The target is the ferredoxin subunit of nitrite reductase and ring-hydroxylating dioxygenase from Gammaproteobacteria.

Target sequence: MTESITAGQVDDLQPGKIHKIEHGKQVIALVNIDGEFYAVDGVCGHAGGPLCRGEVIDDEMVITCPWHGWEYDLRSGECLMDPSLSQKTYPVSVEDGTVRIAVE

Starting minibinder sequence: SREDRRRLREMARDQQIEVGGKIVPLRDWAERLIRGSRRAFEEFRQIVVDLFDLLEHPDEYGLDDRTIRRVRRDLDIARRFFRFVYRRFR

Nothing here is measured in the lab: both the structures and the effect of each swap are computed predictions.

The F52V/R83K mutant is a large predicted regression from the starting design, which remains the parent sequence. In the parent, binder Phe52 on helix 3 lies against target Gly69, Trp70 and Met81. Binder Arg83 on helix 4 rests on target Ile57, Glu60 and Val62 and forms a salt bridge with Glu71. The mutant shortens both side chains and cannot be placed reliably on the target, so neither swap can be singled out.

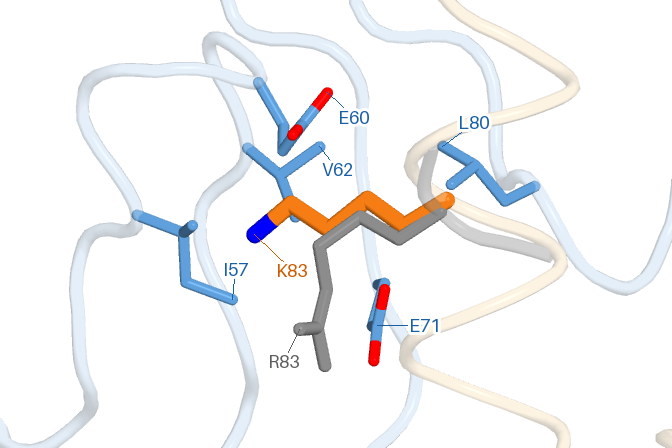
R83K, overlaid on the parent's pose, with the old side chain in gray, the new one in orange and target Ile57, Glu60, Val62 and Glu71 in blue. Dashes in these pictures mark polar contacts in a single prediction; some don't hold up in repeat predictions, and the text doesn't count them.

Against the target, the E56Q/R83L mutant is predicted to perform far worse than the parent sequence. The swaps neutralize binder Glu56, which hydrogen-bonds to target His46 and touches His68, and binder Arg83, which pairs with target Glu71. Either loss could matter, and no dependable binding arrangement emerges.

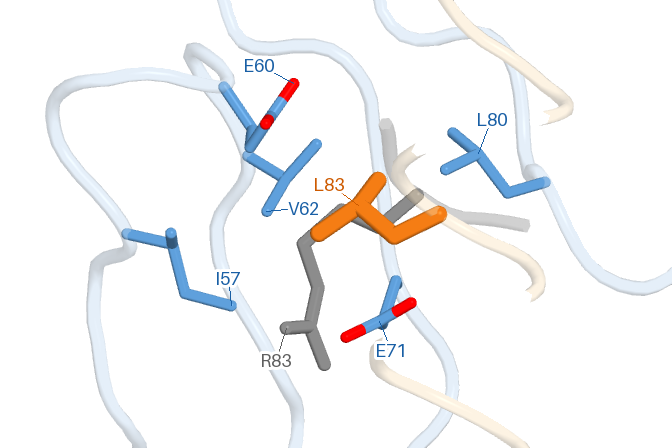
R83L beside target Ile57, Glu60, Val62 and Glu71.

As a result of R79L, predicted affinity roughly holds, and the parent sequence is retained. Binder Arg79 hydrogen-bonds to the backbone of target Gly69 and forms a salt bridge with Glu71, whereas leucine only grazes Glu71 and Met81. These polar contacts appear dispensable, perhaps because binder Arg83 also pairs with target Glu71.

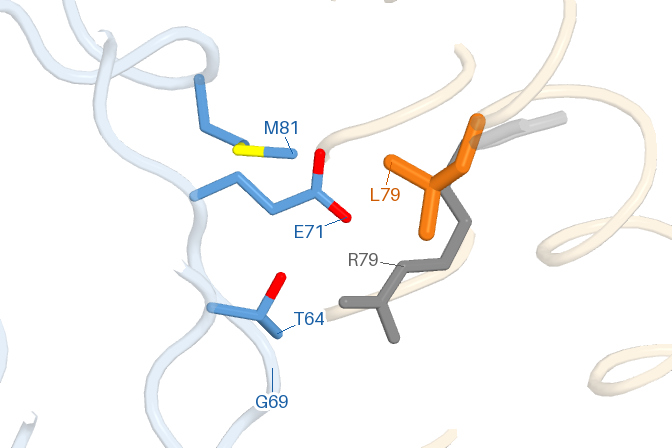
R79L near target Thr64, Gly69, Glu71 and Met81.

The Y86W swap raises predicted affinity greatly and enters the parent sequence. Binder Tyr86, on helix 4, hydrogen-bonds to target Glu78 and rests against Leu80. Tryptophan gives up the hydrogen bond but spreads across target Asp73, Glu78 and Leu80, suggesting that broad coverage is worth more here than the tyrosine hydroxyl. Nearby, binder Arg83 gains contact with target Leu80, while binder Arg87 loses its packing against target Glu60.

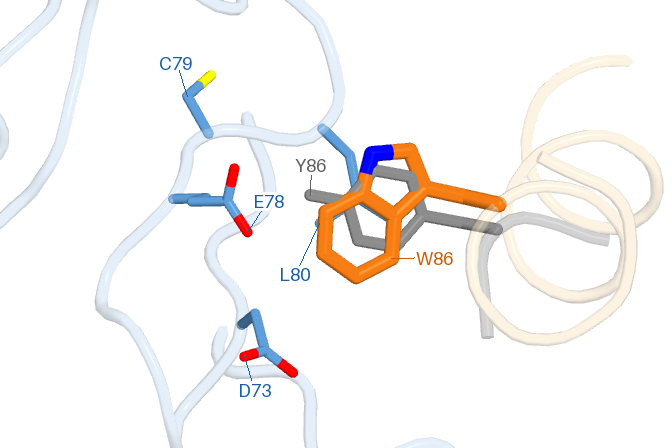
Y86W beside target Asp73, Glu78 and Leu80.

The R88H mutant is a predicted regression from the parent sequence and is set aside. Binder Arg88 forms a salt bridge with target Glu60, while histidine makes no lasting contact. Being shorter and mostly uncharged, it probably lacks both the reach and the charge to engage this carboxylate.

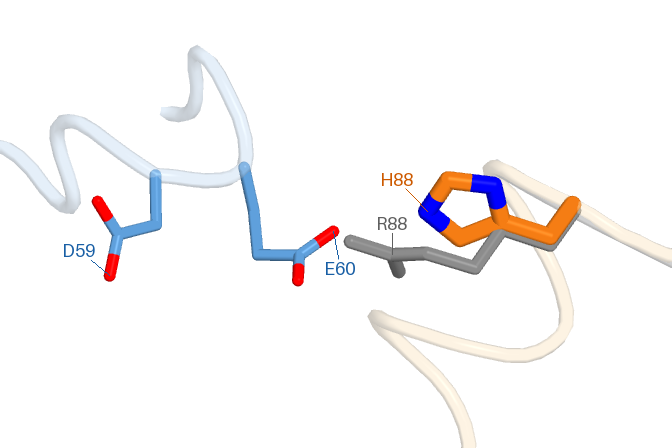
R88H near target Asp59 and Glu60.

Against the target, the L33I/F52L mutant is predicted to perform better than the parent sequence, and both swaps are carried forward. Binder position 33, on helix 2, has no persistent contact with the target before or after. At binder position 52, leucine keeps the contacts with target Gly69, Trp70 and Met81 but drops the one that phenylalanine now makes with His68. Leucine may fit this largely nonpolar patch better, although an effect of Ile33 within the binder cannot be excluded.

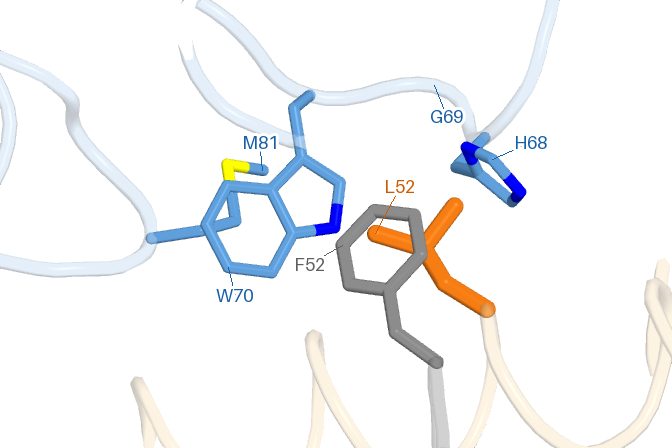
F52L beside target His68, Gly69, Trp70 and Met81.

As a result of R27A/W86Y, predicted affinity decreases sharply, and neither swap is kept. Binder position 27 does not engage the target in either form. Binder Tyr86 recovers its hydrogen bond to target Glu78 but no longer covers Asp73, and binder Arg87 loses a salt bridge with target Glu60. Given the gain from Y86W alone, its reversal is the likely main cause.

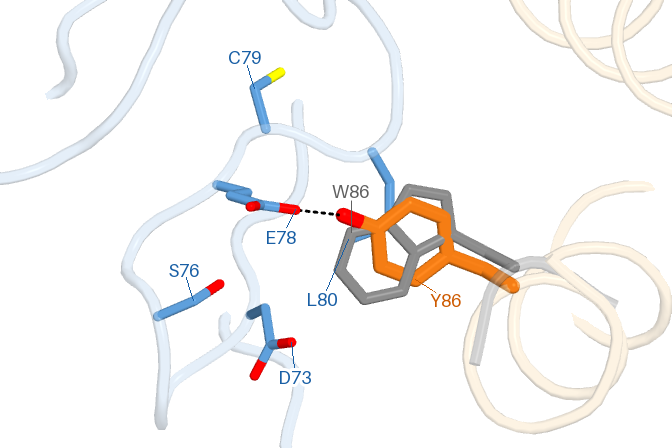
W86Y near target Asp73, Glu78 and Leu80.

The D4E/E56A pair raises predicted affinity, and both swaps join the parent sequence. Binder position 4, on helix 1, makes no lasting target contact with either residue. Binder Glu56 lies against target His68, which alanine only brushes. Removing a negative charge may help against an acidic target, but the contacts do not clearly explain the gain, and neither swap is tested alone.

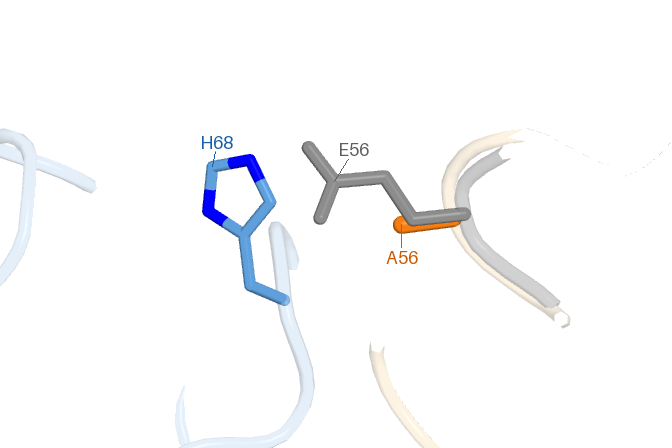
E56A beside target His68.

The L52V mutant is a large predicted regression from the parent sequence, so leucine stays. Binder Leu52 sits against target Gly69 and Met81, whereas valine contacts His68 and Trp70 instead. The shorter, beta-branched side chain probably cannot reach target Met81, and it is also less suited to a helix. Valine may therefore account for some of the loss in F52V/R83K.

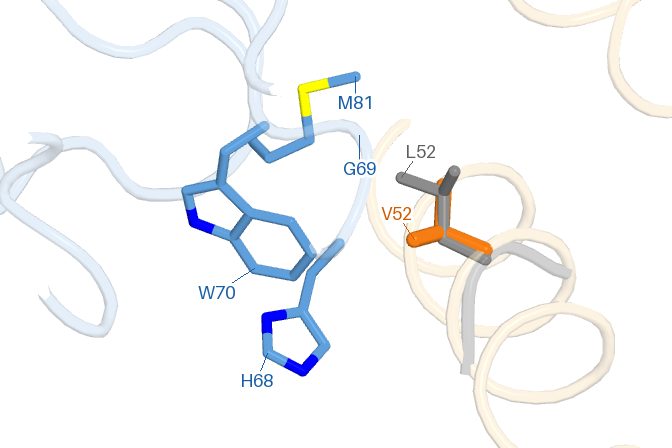
L52V near target His68, Gly69, Trp70 and Met81.

Against the target, the R83F mutant is predicted to perform far worse than the parent sequence. Binder Arg83 lies along target Ile57 and Glu60 and pairs with Glu71; with phenylalanine, the binder has no well-defined placement. This single swap isolates position 83 and suggests that nonpolar bulk cannot replace a long, positive side chain between two target glutamates.

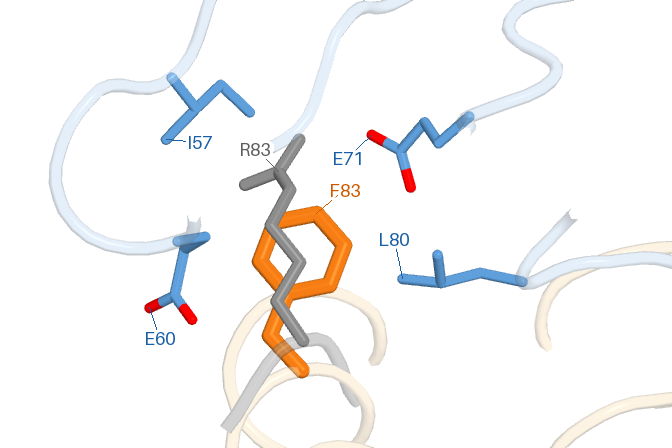
R83F beside target Ile57, Glu60 and Glu71.

As a result of R88K/R90E, predicted affinity decreases steeply, and the mutant is discarded. Binder Arg88 and Arg90 form salt bridges with target Glu60 and Glu78, respectively, and neither replacement holds a contact, even though lysine keeps the charge. The loss at position 88 echoes R88H, while binder Glu90 may add repulsion from target Glu78.

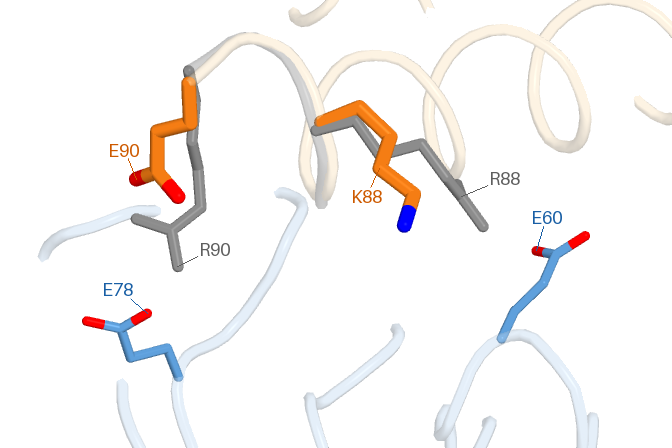
R88K/R90E with target Glu60 and Glu78.

The R45K/F84W pair lowers predicted affinity greatly and is not adopted. Binder Arg45, on helix 3, hydrogen-bonds to the backbone of target Leu80 and lies against Met81 and Pro83; lysine retains only the Met81 contact. Binder position 84 merely skims target Glu60 with either ring. The contacts point toward R45K, but a cost from the bulkier tryptophan remains possible.

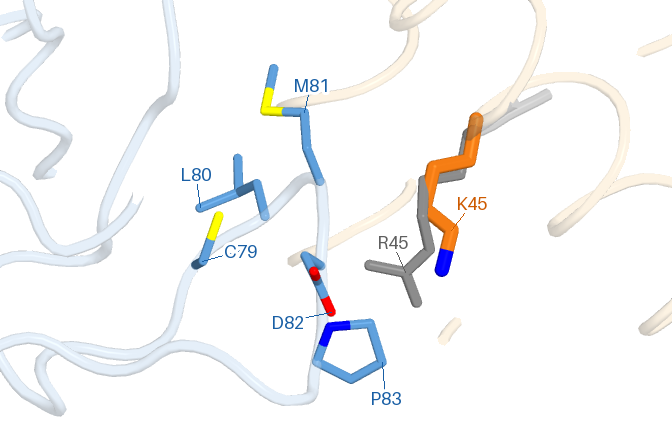
R45K beside target Leu80, Met81 and Pro83.

The R90N mutant shows essentially no predicted change from the parent sequence, which is retained. Binder Arg90, the C-terminal residue, forms a salt bridge with target Glu78, and asparagine offers no stable contact in its place. A bridge at a presumably mobile chain end seems to add little. By inference, the R88K/R90E loss owes more to position 88 or the added negative charge than to this missing bridge.

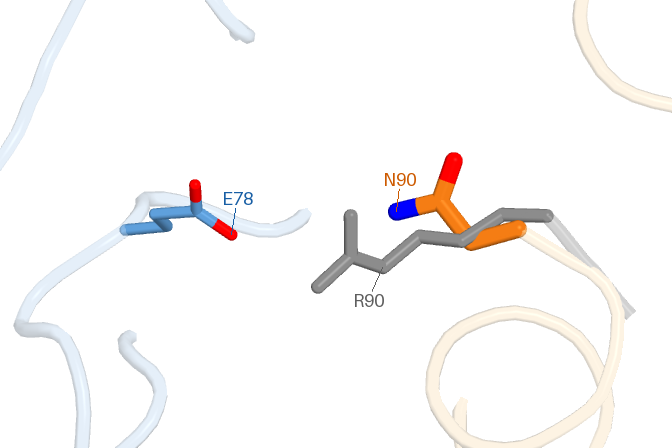
R90N near target Glu78.

Against the target, the L52M/W86Y mutant is predicted to perform far worse than the parent sequence. Binder Met52 preserves the contacts with target Gly69 and Met81 and adds Trp70. Binder Tyr86 again trades coverage of target Asp73 and Glu78 for a hydrogen bond to Glu78. The other results at position 86 implicate tyrosine, leaving the effect of methionine unresolved.

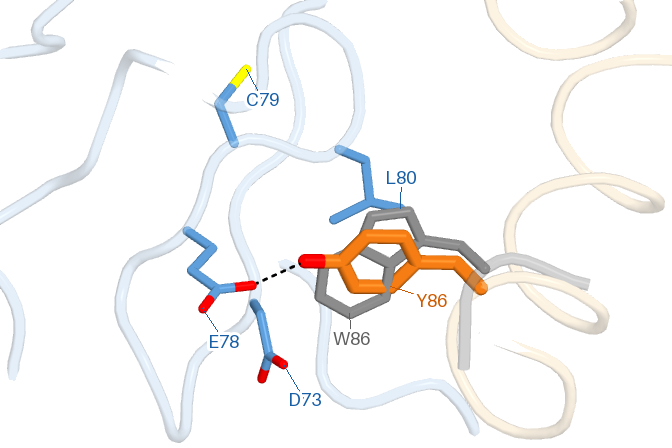
W86Y with target Asp73, Glu78, Cys79 and Leu80.

As a result of R83F/R87H, predicted affinity decreases sharply, and the parent sequence stands. Binder Arg87 hydrogen-bonds to the backbone of target Glu60 and forms salt bridges with Glu60 and Asp73, while binder Arg83 pairs with target Glu71. Without these arginines, the complex cannot be modelled reliably. R83F alone already has this effect, so the cost of R87H is unknown.

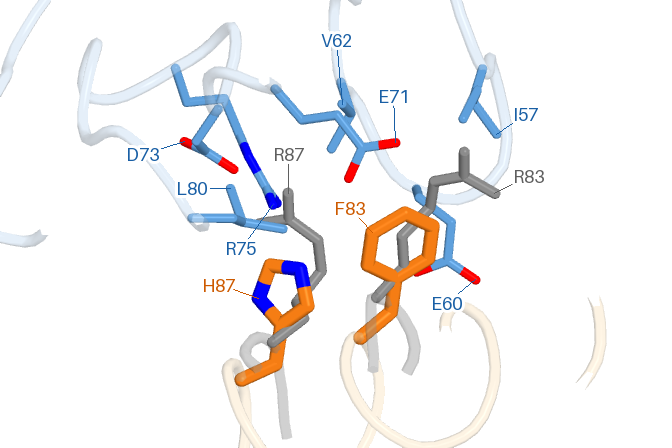
R83F/R87H near target Ile57, Glu60, Glu71 and Asp73.

The R45L/R83H pair lowers predicted affinity greatly and is set aside. Leucine cannot donate the side-chain hydrogen bond that binder Arg45 makes to target Leu80, and histidine is unlikely to sustain the bridge from binder position 83 to target Glu71. Both explanations are plausible, but the mutant's placement is too uncertain to reveal its contacts.

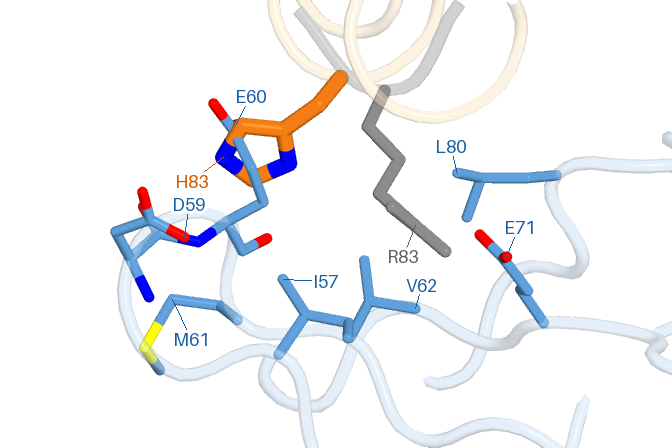
R83H, overlaid on the parent's pose, with target Ile57, Glu60, Val62 and Glu71.

The R90K mutant shows essentially no predicted change from the parent sequence, so arginine stays. Binder Lys90 preserves the salt bridge with target Glu78. Together with R90N, this suggests that the terminus accepts a positive or a neutral polar residue about equally well.

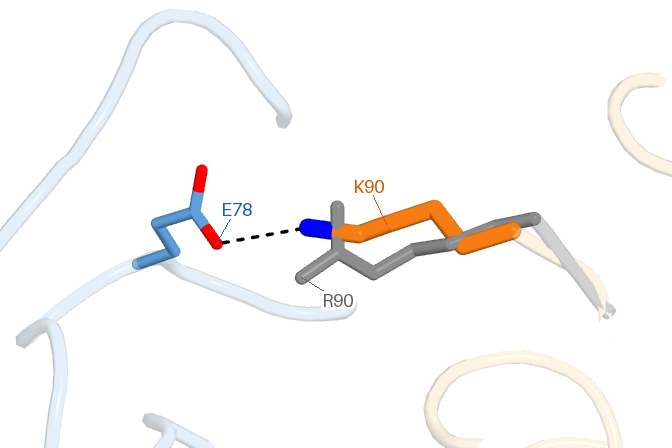
R90K beside target Glu78.

The best design carries D4E/L33I/F52L/E56A/Y86W. Its interface is modelled with confidence, and it is predicted to bind far better than the starting design.

Final sequence: SREERRRLREMARDQQIEVGGKIVPLRDWAERIIRGSRRAFEEFRQIVVDLLDLLAHPDEYGLDDRTIRRVRRDLDIARRFFRFVWRRFR

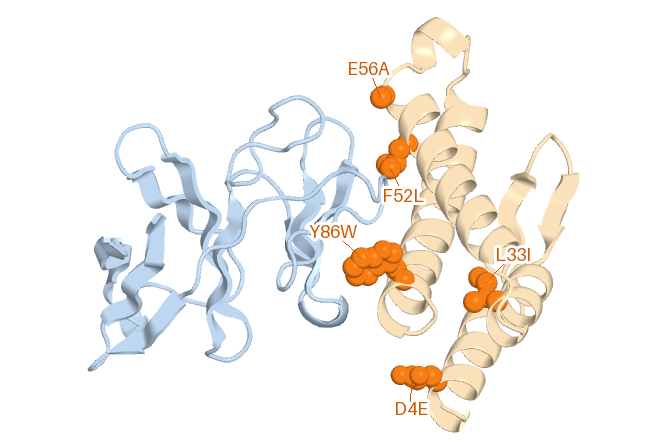
The final complex, with the target in pale blue, the binder in pale orange and the side chains changed by D4E/L33I/F52L/E56A/Y86W as orange spheres.

The predictions favor a binder whose helices 3 and 4 cover target Leu80 and Met81 with nonpolar side chains and meet the neighboring acidic surface with arginines. The clearest gain comes from tryptophan rather than tyrosine at binder position 86, spanning target Asp73, Glu78 and Leu80. Leucine suits binder position 52, where it reaches target Gly69 and Met81. Binder Val49 and Phe82 complete this nonpolar contact, although neither is varied.

Among the binder's charged residues, single swaps support Arg83, paired with target Glu71, and Arg88, paired with target Glu60. Binder Arg45 and Arg87 both hydrogen-bond to the target backbone and appear worth keeping, though they are changed only in double mutants. The binder is more tolerant elsewhere: position 79 accepts leucine, position 90 accepts asparagine or lysine, and position 56 does not need its glutamate. The predictions disfavor valine at 52, tyrosine at 86, histidine at 88 and phenylalanine at 83. With less certainty, because the evidence comes from paired swaps, they also disfavor leucine or histidine at 83, lysine in place of arginine at 45, 83 or 88, and a negative side chain at 90.